The target is a DUF192 domain-containing protein from Gammaproteobacteria. Its binding site is made mostly of loops, with a few helix and strand residues, and the binder is a 73-residue minibinder.

Target sequence: MKPYRNAIALSLWLSGLTVGFALTPDLVQIAVGSTPFQVERAQTPQQRQHGLMFRQTLPPDQGMLFVQPTGPATFWMKNTYIPLDLLYFDSDGRLLQIEAGAPPCTTPDCPIYASDTATVRYILEINAGEAARHGIKPGDRLRLE

Starting binder: GNAFELEDPELYRAFHRAYLAFKKNKTDETKKALIEELKKIARDGKYLPSFRSVLRVNAGLSAEEAQEVLDQA

Predicted starting complex, target first:
């Protein structure tokens, strides 16, 4: 009388379980000079505009690599709970600029951190203080894996 | 953090130039030029919260001054 009732219910539960495990972000390895980081990539406008919003923690060896059409880069800490270093690179992967220790901002009015040039291709966000801890300086080279 | 971007590349580049000029040399002239670029962007409507923040935090306007600028857009 009901040969497939249990199969339908099991299918729905298995689908619910597998969706939960599929939300883990993909990390890729990059380096700045000799320092490796594991990063999420933000490559679409929507991904870049979301960024690290609402993150409560970021492991010290992790970050986010933003990839944009070469041009000016303007970032802010809107809805960002963790302090970050912002590193701006040109299309050759040369570090142009560091905005060190950008503080969290959860108010309506957040400052912008604009690049000094219109030649930015990549932006790396890492925990505040990691650039200084590793001696990362302008002129250092980004290597993508 | 996260990206503060405009969809119009010419408008974004014009804003960026005016902002850098103001950041480097904070005069009435560079401030006025920055405000004029912000007005052009604010006419779109979808960027209004972002530009209120720039006016208040980066350009140092009071809430009343920033609202007056936005009302002129």
């Amino acid at each position: 009388m009901k040969p497939y009732r249990n199969a339908i219910a099991l299918s729905l539960w298995l689908s619910g379980l597998t969706v939960g495990f599929a939300l883990t972000p993909d990390l890729v390895q990059i380096a700045v000079g000799s320092t490796p980081f594991q990063v999420e990539r933000a490559q679409t406008p929507q991904q870049r505009q979301h960024g690290l919003m609402f993150r409560q923690t970021l492991p010290p060896d992790q970050g986010m690599l933003f990839v944009q059409p070469t041009g000016p880069a303007t970032f802010w800490m809107k809805n960002t709970y963790i302090p970050l270093d912002l590193l701006y690179f040109d299309s050759d992967g040369r570090l142009l600029q560091i905005e060190a220790g950008a503080p969290p901002c959860t108010t309506p009015d957040c400052p912008i951190y604009a690049s000094d040039t219109a030649t930015v291709r990549y932006i790396l966000e890492i925990n505040a203080g990691e650039a200084a801890r590793h001696g990362i300086k302008p002129g250092d080279r980004l290597r993508l894996e | 953090g996260n990206a503060f971007e405009l969809e119009d590349p010419e408008l974004y580049r014009a804003f960026h130039r005016a902002y850098l000029a103001f950041k480097k040399n904070k005069t009435d002239e560079t401030k006025k030029a920055l405000i004029e670029e912000l007005k052009k962007i604010a006419r779109d409507g979808k960027y209004l919260p972002s530009f209120r923040s720039v006016l208040r935090v980066n350009a140092g306007l009071s809430a009343e001054e920033a609202q007056e600028v936005l009302d002129q857009a």

Nothing here has been tested at the bench: all structures and all effects on binding are computed.

The binder's N-terminal loop lies along target R48 and T74 to K78. Helix 1 meets target P72, T74 and the stretch from I112 to D116, while helix 3 faces target W76 and D109 to I112. Each mutant is made from, and compared with, the current lead: the best design so far, initially the starting binder.

Would V57L tighten or loosen the grip on the target?

Prediction: Neither, likely. Binder V57, in helix 3, rests against target D109, C110 and P111, and leucine touches the same residues. Binder S53 gains a hydrogen bond to target D109, but without clear benefit, and the current lead stays.

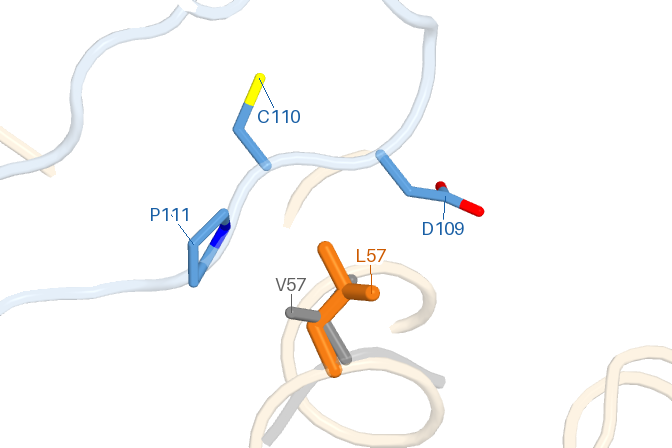
V57L beside target D109, C110 and P111, with the old side chain gray, the new one orange and target residues blue. Each close-up shows one of several predicted models, with close polar atoms joined by dashes; the discussion ignores those that don't recur across predictions.

Is the effect of F15R on predicted affinity enhancing, neutral or detrimental?

Prediction: Strongly detrimental. Binder F15, in helix 1, lies against target I112, whereas arginine finds no lasting contact with the target. A charged group probably suits this nonpolar spot poorly and may also disturb the binder's own packing. F15 is kept.

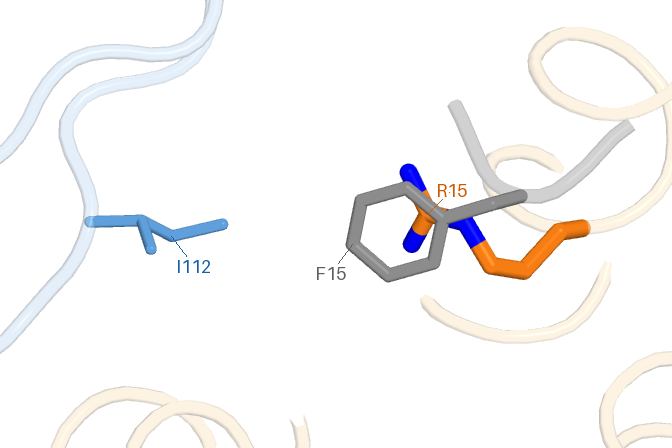
F15R shown with target I112.

What is the expected effect of N2H on binding?

Prediction: Neutral. Binder N2, in the N-terminal loop, touches target Q49 and M53 and hydrogen-bonds to W76 and the backbone of K78. Histidine preserves these contacts, adds a bond to the target's Q49 backbone and leans on its H50, W76 and K78. Asparagine apparently already supplies what matters, and it stays.

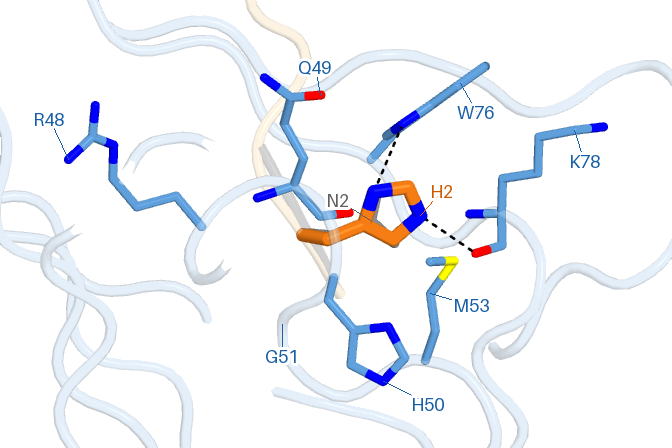
N2H among target Q49, H50, M53, W76 and K78.

How would you characterise the impact of S53F on the bound state?

Prediction: The bound state is destabilised. Binder S53, in helix 3, touches target D109 and hydrogen-bonds to the backbone of C110. Phenylalanine contacts both residues but loses the bond. A small hydroxyl seems to suit this polar loop edge better than a bulky ring, and serine remains.

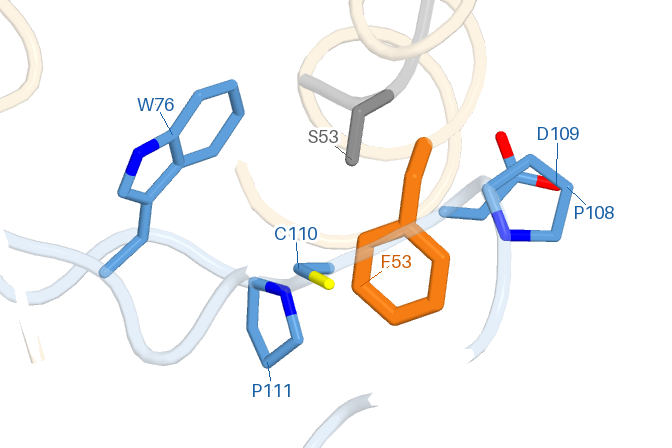
S53F near target W76 and the loop from P108 to P111.

True or false: with A3W, the binder is no longer expected to bind as well as the current lead.

Prediction: False; it binds about as well. Binder A3 sits against target R48 and F75, with a backbone hydrogen bond to R48. Tryptophan instead pairs its backbone with target T74 and touches T74, W76 and I112, as binder F4 does in the current lead. This suggests that the loop shifts to accommodate the large ring. The mutation is not carried forward.

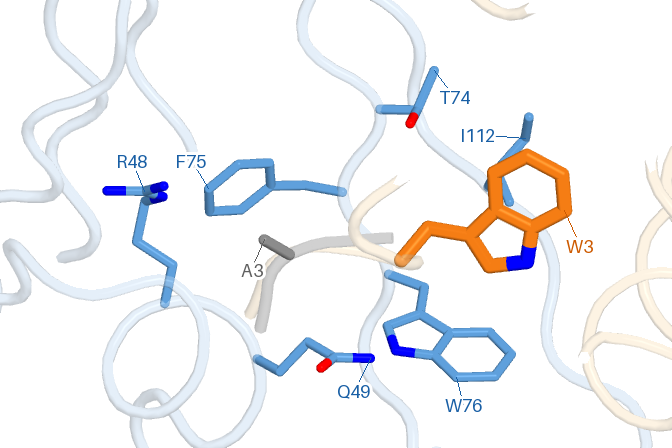
A3W with target R48, T74, F75, W76 and I112.

Would A3F tighten or loosen the binder's hold?

Prediction: Loosen it. Phenylalanine keeps alanine's contacts with target R48 and F75 and reaches further, to F66, Q68 and I123. Elsewhere, binder Y19 leaves target I112, binder V57 leaves target D109, and binder S53 trades its bond to target C110 for bonds to D109. Unlike tryptophan, this ring stays in alanine's place, where it may push the rest of the binder out of position. A3 is retained.

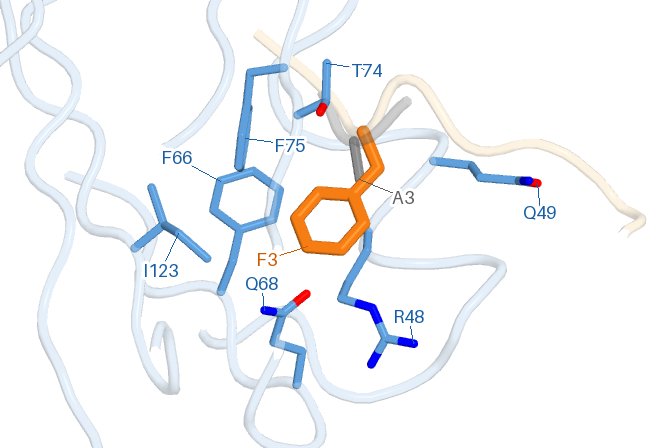
A3F with target R48, F66, Q68, F75 and I123.

How would you classify the effect of A3G on modelled affinity: enhancing, neutral or detrimental?

Prediction: Neutral. Glycine gives up the packing against target R48 and F75 but keeps the backbone bond to R48. Binder E5 settles against target R48 and Q49, perhaps compensating, while binder F15 loses contact with target I112. The methyl group appears dispensable, though the current lead keeps it.

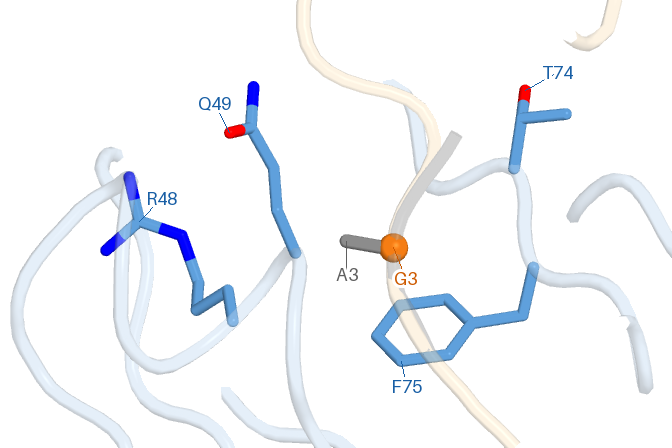
A3G beside target R48, Q49, T74 and F75.

What does V57I do to predicted binding?

Prediction: Little. Isoleucine covers target D109, C110 and P111 just as valine does, and binder S53 again gains a bond to target D109. As with leucine, an extra carbon seems to offer this surface no advantage. V57 stays.

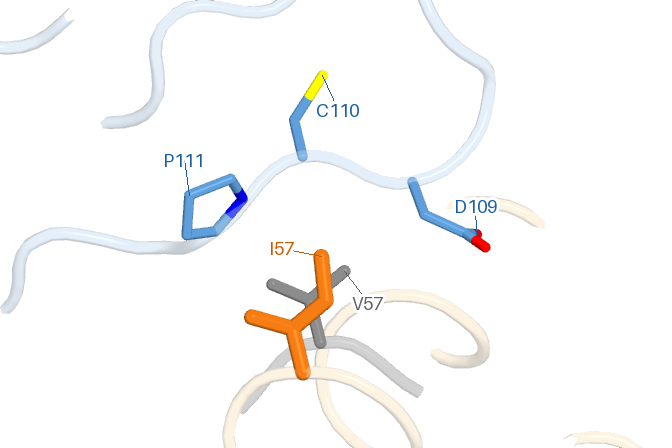
V57I against target D109, C110 and P111.

What is the impact of H16L on the bound state?

Prediction: It is destabilised. Binder H16, in helix 1, rests on target P72 and hydrogen-bonds to the backbone of S115. Leucine keeps the proline contact, but its side chain cannot form the bond, which probably explains the decline. Contacts from binder F15 to target I112 and from binder V57 to target D109 also disappear. H16 is kept.

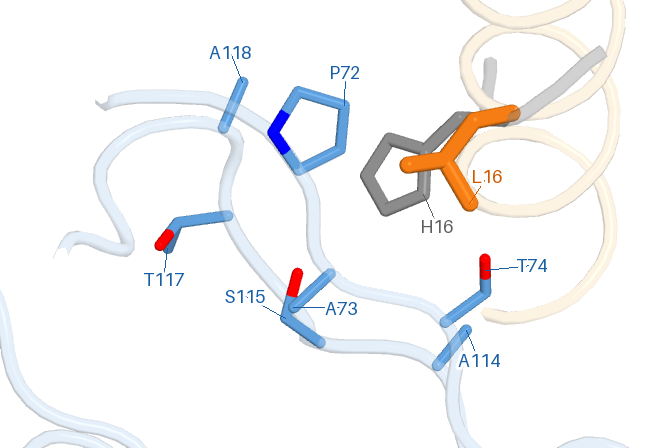
H16L near target P72, T74, S115 and T117.

True or false: N58E leaves the binder with weaker predicted binding than the current lead.

Prediction: False; it binds better. Binder N58, in helix 3, hydrogen-bonds to the backbone of target I112. Glutamate also bonds to that backbone and adds packing against I112. Its extra methylene plausibly lets it lie along the nonpolar residue while its tip holds the bond. This mutant becomes the current lead.

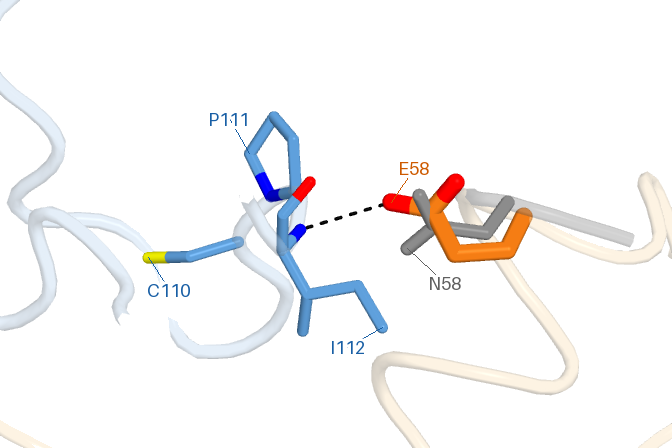
N58E beside target C110, P111 and I112.

Would Y12L strengthen or weaken the grip on the target?

Prediction: Probably neither. Binder Y12, in helix 1, lies against target P72 and T74 and hydrogen-bonds to both the backbone and side chain of T74. Leucine only grazes these residues, while binder E5 gains contact with target Q49. The contacts do not explain why so large a loss is tolerated. The current lead retains Y12.

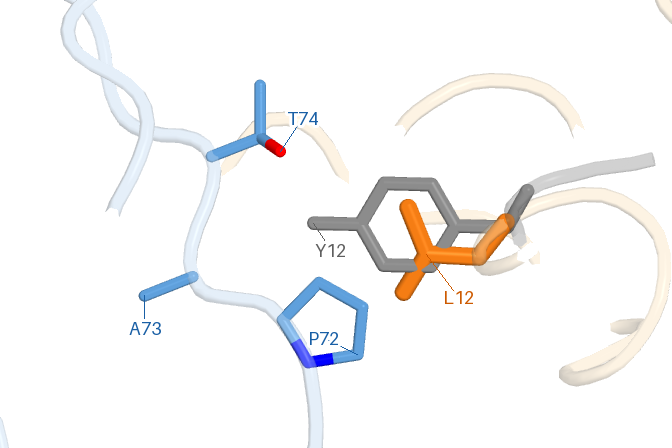
Y12L with target P72, A73 and T74.

Is F51V enhancing, neutral or detrimental for computed affinity?

Prediction: Strongly enhancing. Neither phenylalanine nor valine at this helix 3 position makes sustained contact with the target. Elsewhere, binder H16 gains a hydrogen bond to the side chain of target S115, and binder F4 exchanges packing against target T74 for another hydrogen bond to it. These small shifts hardly account for so large a gain; the smaller side chain may let the binder's helices settle into a better-fitting shape. The new current lead carries F51V and N58E.

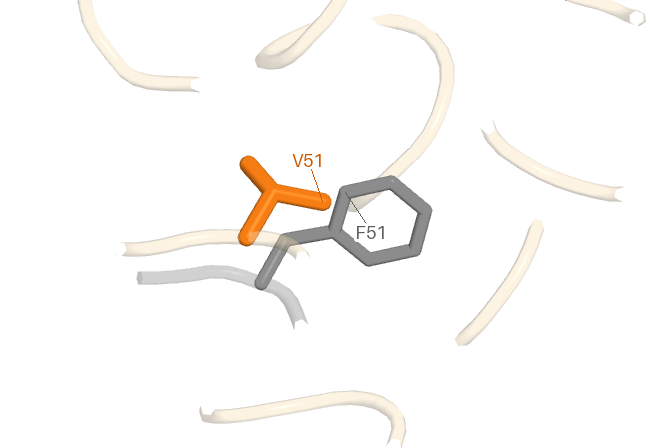
F51V, with no target residue close enough to be drawn.

What is the modelled effect of F4Y on binding?

Prediction: Neutral. In the current lead, binder F4 bonds through its backbone to target T74 and lies against W76. Tyrosine keeps the backbone pairing and spreads over target T74, F75, W76 and I112. Binder V54 gains contact with target I112, but binder H16 and S50 lose theirs with target T117 and W76, respectively. The changes may cancel, and F4 stays.

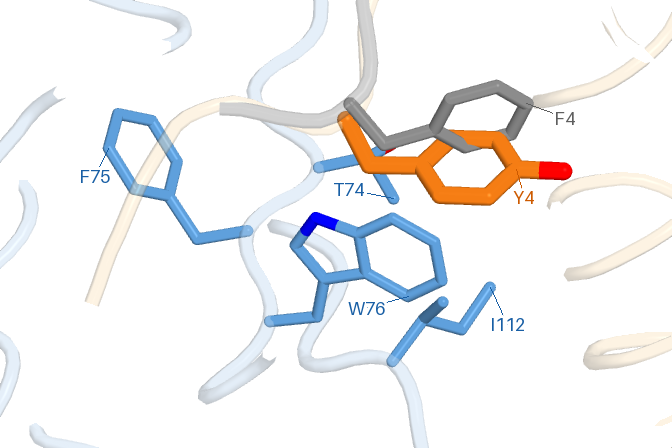
F4Y among target T74, F75, W76 and I112.

How would you describe the bound state after S50T?

Prediction: Its stability is essentially unaltered. Serine and threonine at this helix 3 position both touch target W76, and binder F4 swaps a hydrogen bond to target T74 for packing. There seems to be room for the added methyl group but no reward for it. S50 remains.

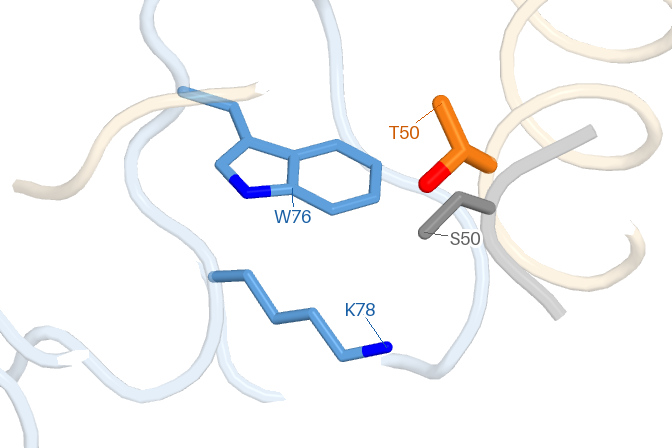
S50T beside target W76 and K78.

True or false: with H16W, predicted binding falls below that of the current lead.

Prediction: False; it binds about equally well. Binder H16 now touches target P72, T117 and A118 and bonds to both the backbone and side chain of S115. Tryptophan keeps all but the bond to the side chain. Target I112 gains contact with binder F4 and V54 and loses its packing with binder E58. Like histidine and unlike leucine, tryptophan has a ring NH to donate, which supports the idea that the backbone bond matters. The current lead is unchanged.

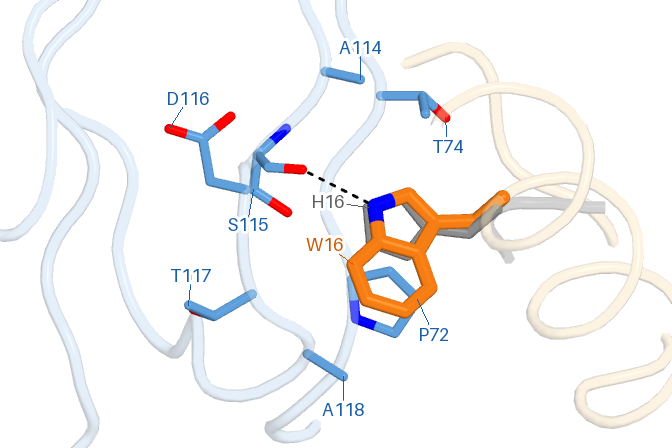
H16W with target P72, S115, T117 and A118.

Would V54I tighten or loosen the grip?

Prediction: Tighten it. In the current lead, binder V54 in helix 3 only brushes target I112. Isoleucine, one carbon larger, settles against it, probably closing a small gap between nonpolar side chains. Binder F4 also trades a hydrogen bond to target T74 for packing, a shift that brings no gain in S50T. This mutant becomes the current lead.

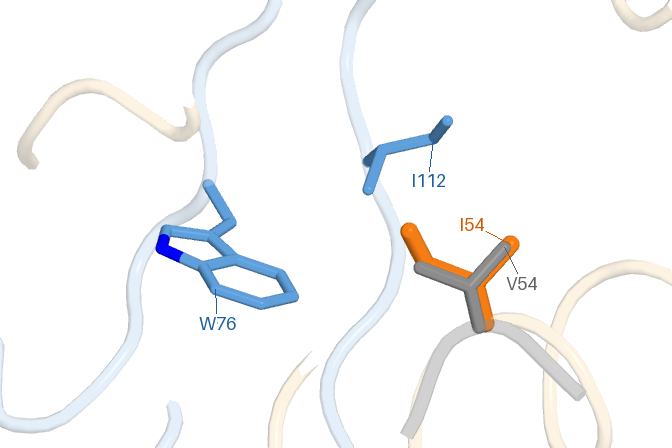
V54I near target W76 and I112.

The best design overall combines F51V, V54I and N58E. It is predicted to bind far better than the starting binder, and its interface is modelled with confidence.

Final binder: GNAFELEDPELYRAFHRAYLAFKKNKTDETKKALIEELKKIARDGKYLPSVRSILRVEAGLSAEEAQEVLDQA

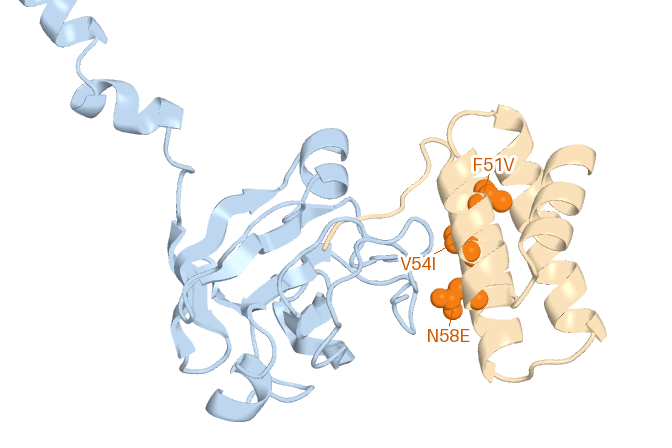
The whole final complex, with the target pale blue, the binder pale orange and the side chains changed by F51V, V54I and N58E as orange spheres.

For this target, the predictions favor a close fit between helix 3 and target I112: isoleucine at binder position 54 for nonpolar contact, and glutamate at 58 for packing plus a hydrogen bond to the target backbone. They strongly favor valine over phenylalanine at binder position 51, although it makes no lasting target contact. They also favor keeping phenylalanine at binder position 15, a ring that can donate a hydrogen bond at 16 for the backbone of target S115, and a small polar side chain at 53 for the backbone of target C110.

The binder's N-terminal loop attaches largely through backbone hydrogen bonds and tolerates several side-chain changes, with a small residue sufficient at position 3. Binder position 12 accepts leucine, and the modestly larger residues tried at 2, 4, 50 and 57 bring no predicted gain, so extra contact alone is a poor guide. The predictions argue against arginine at binder position 15 above all, and also against leucine at 16 and phenylalanine at 3 or 53.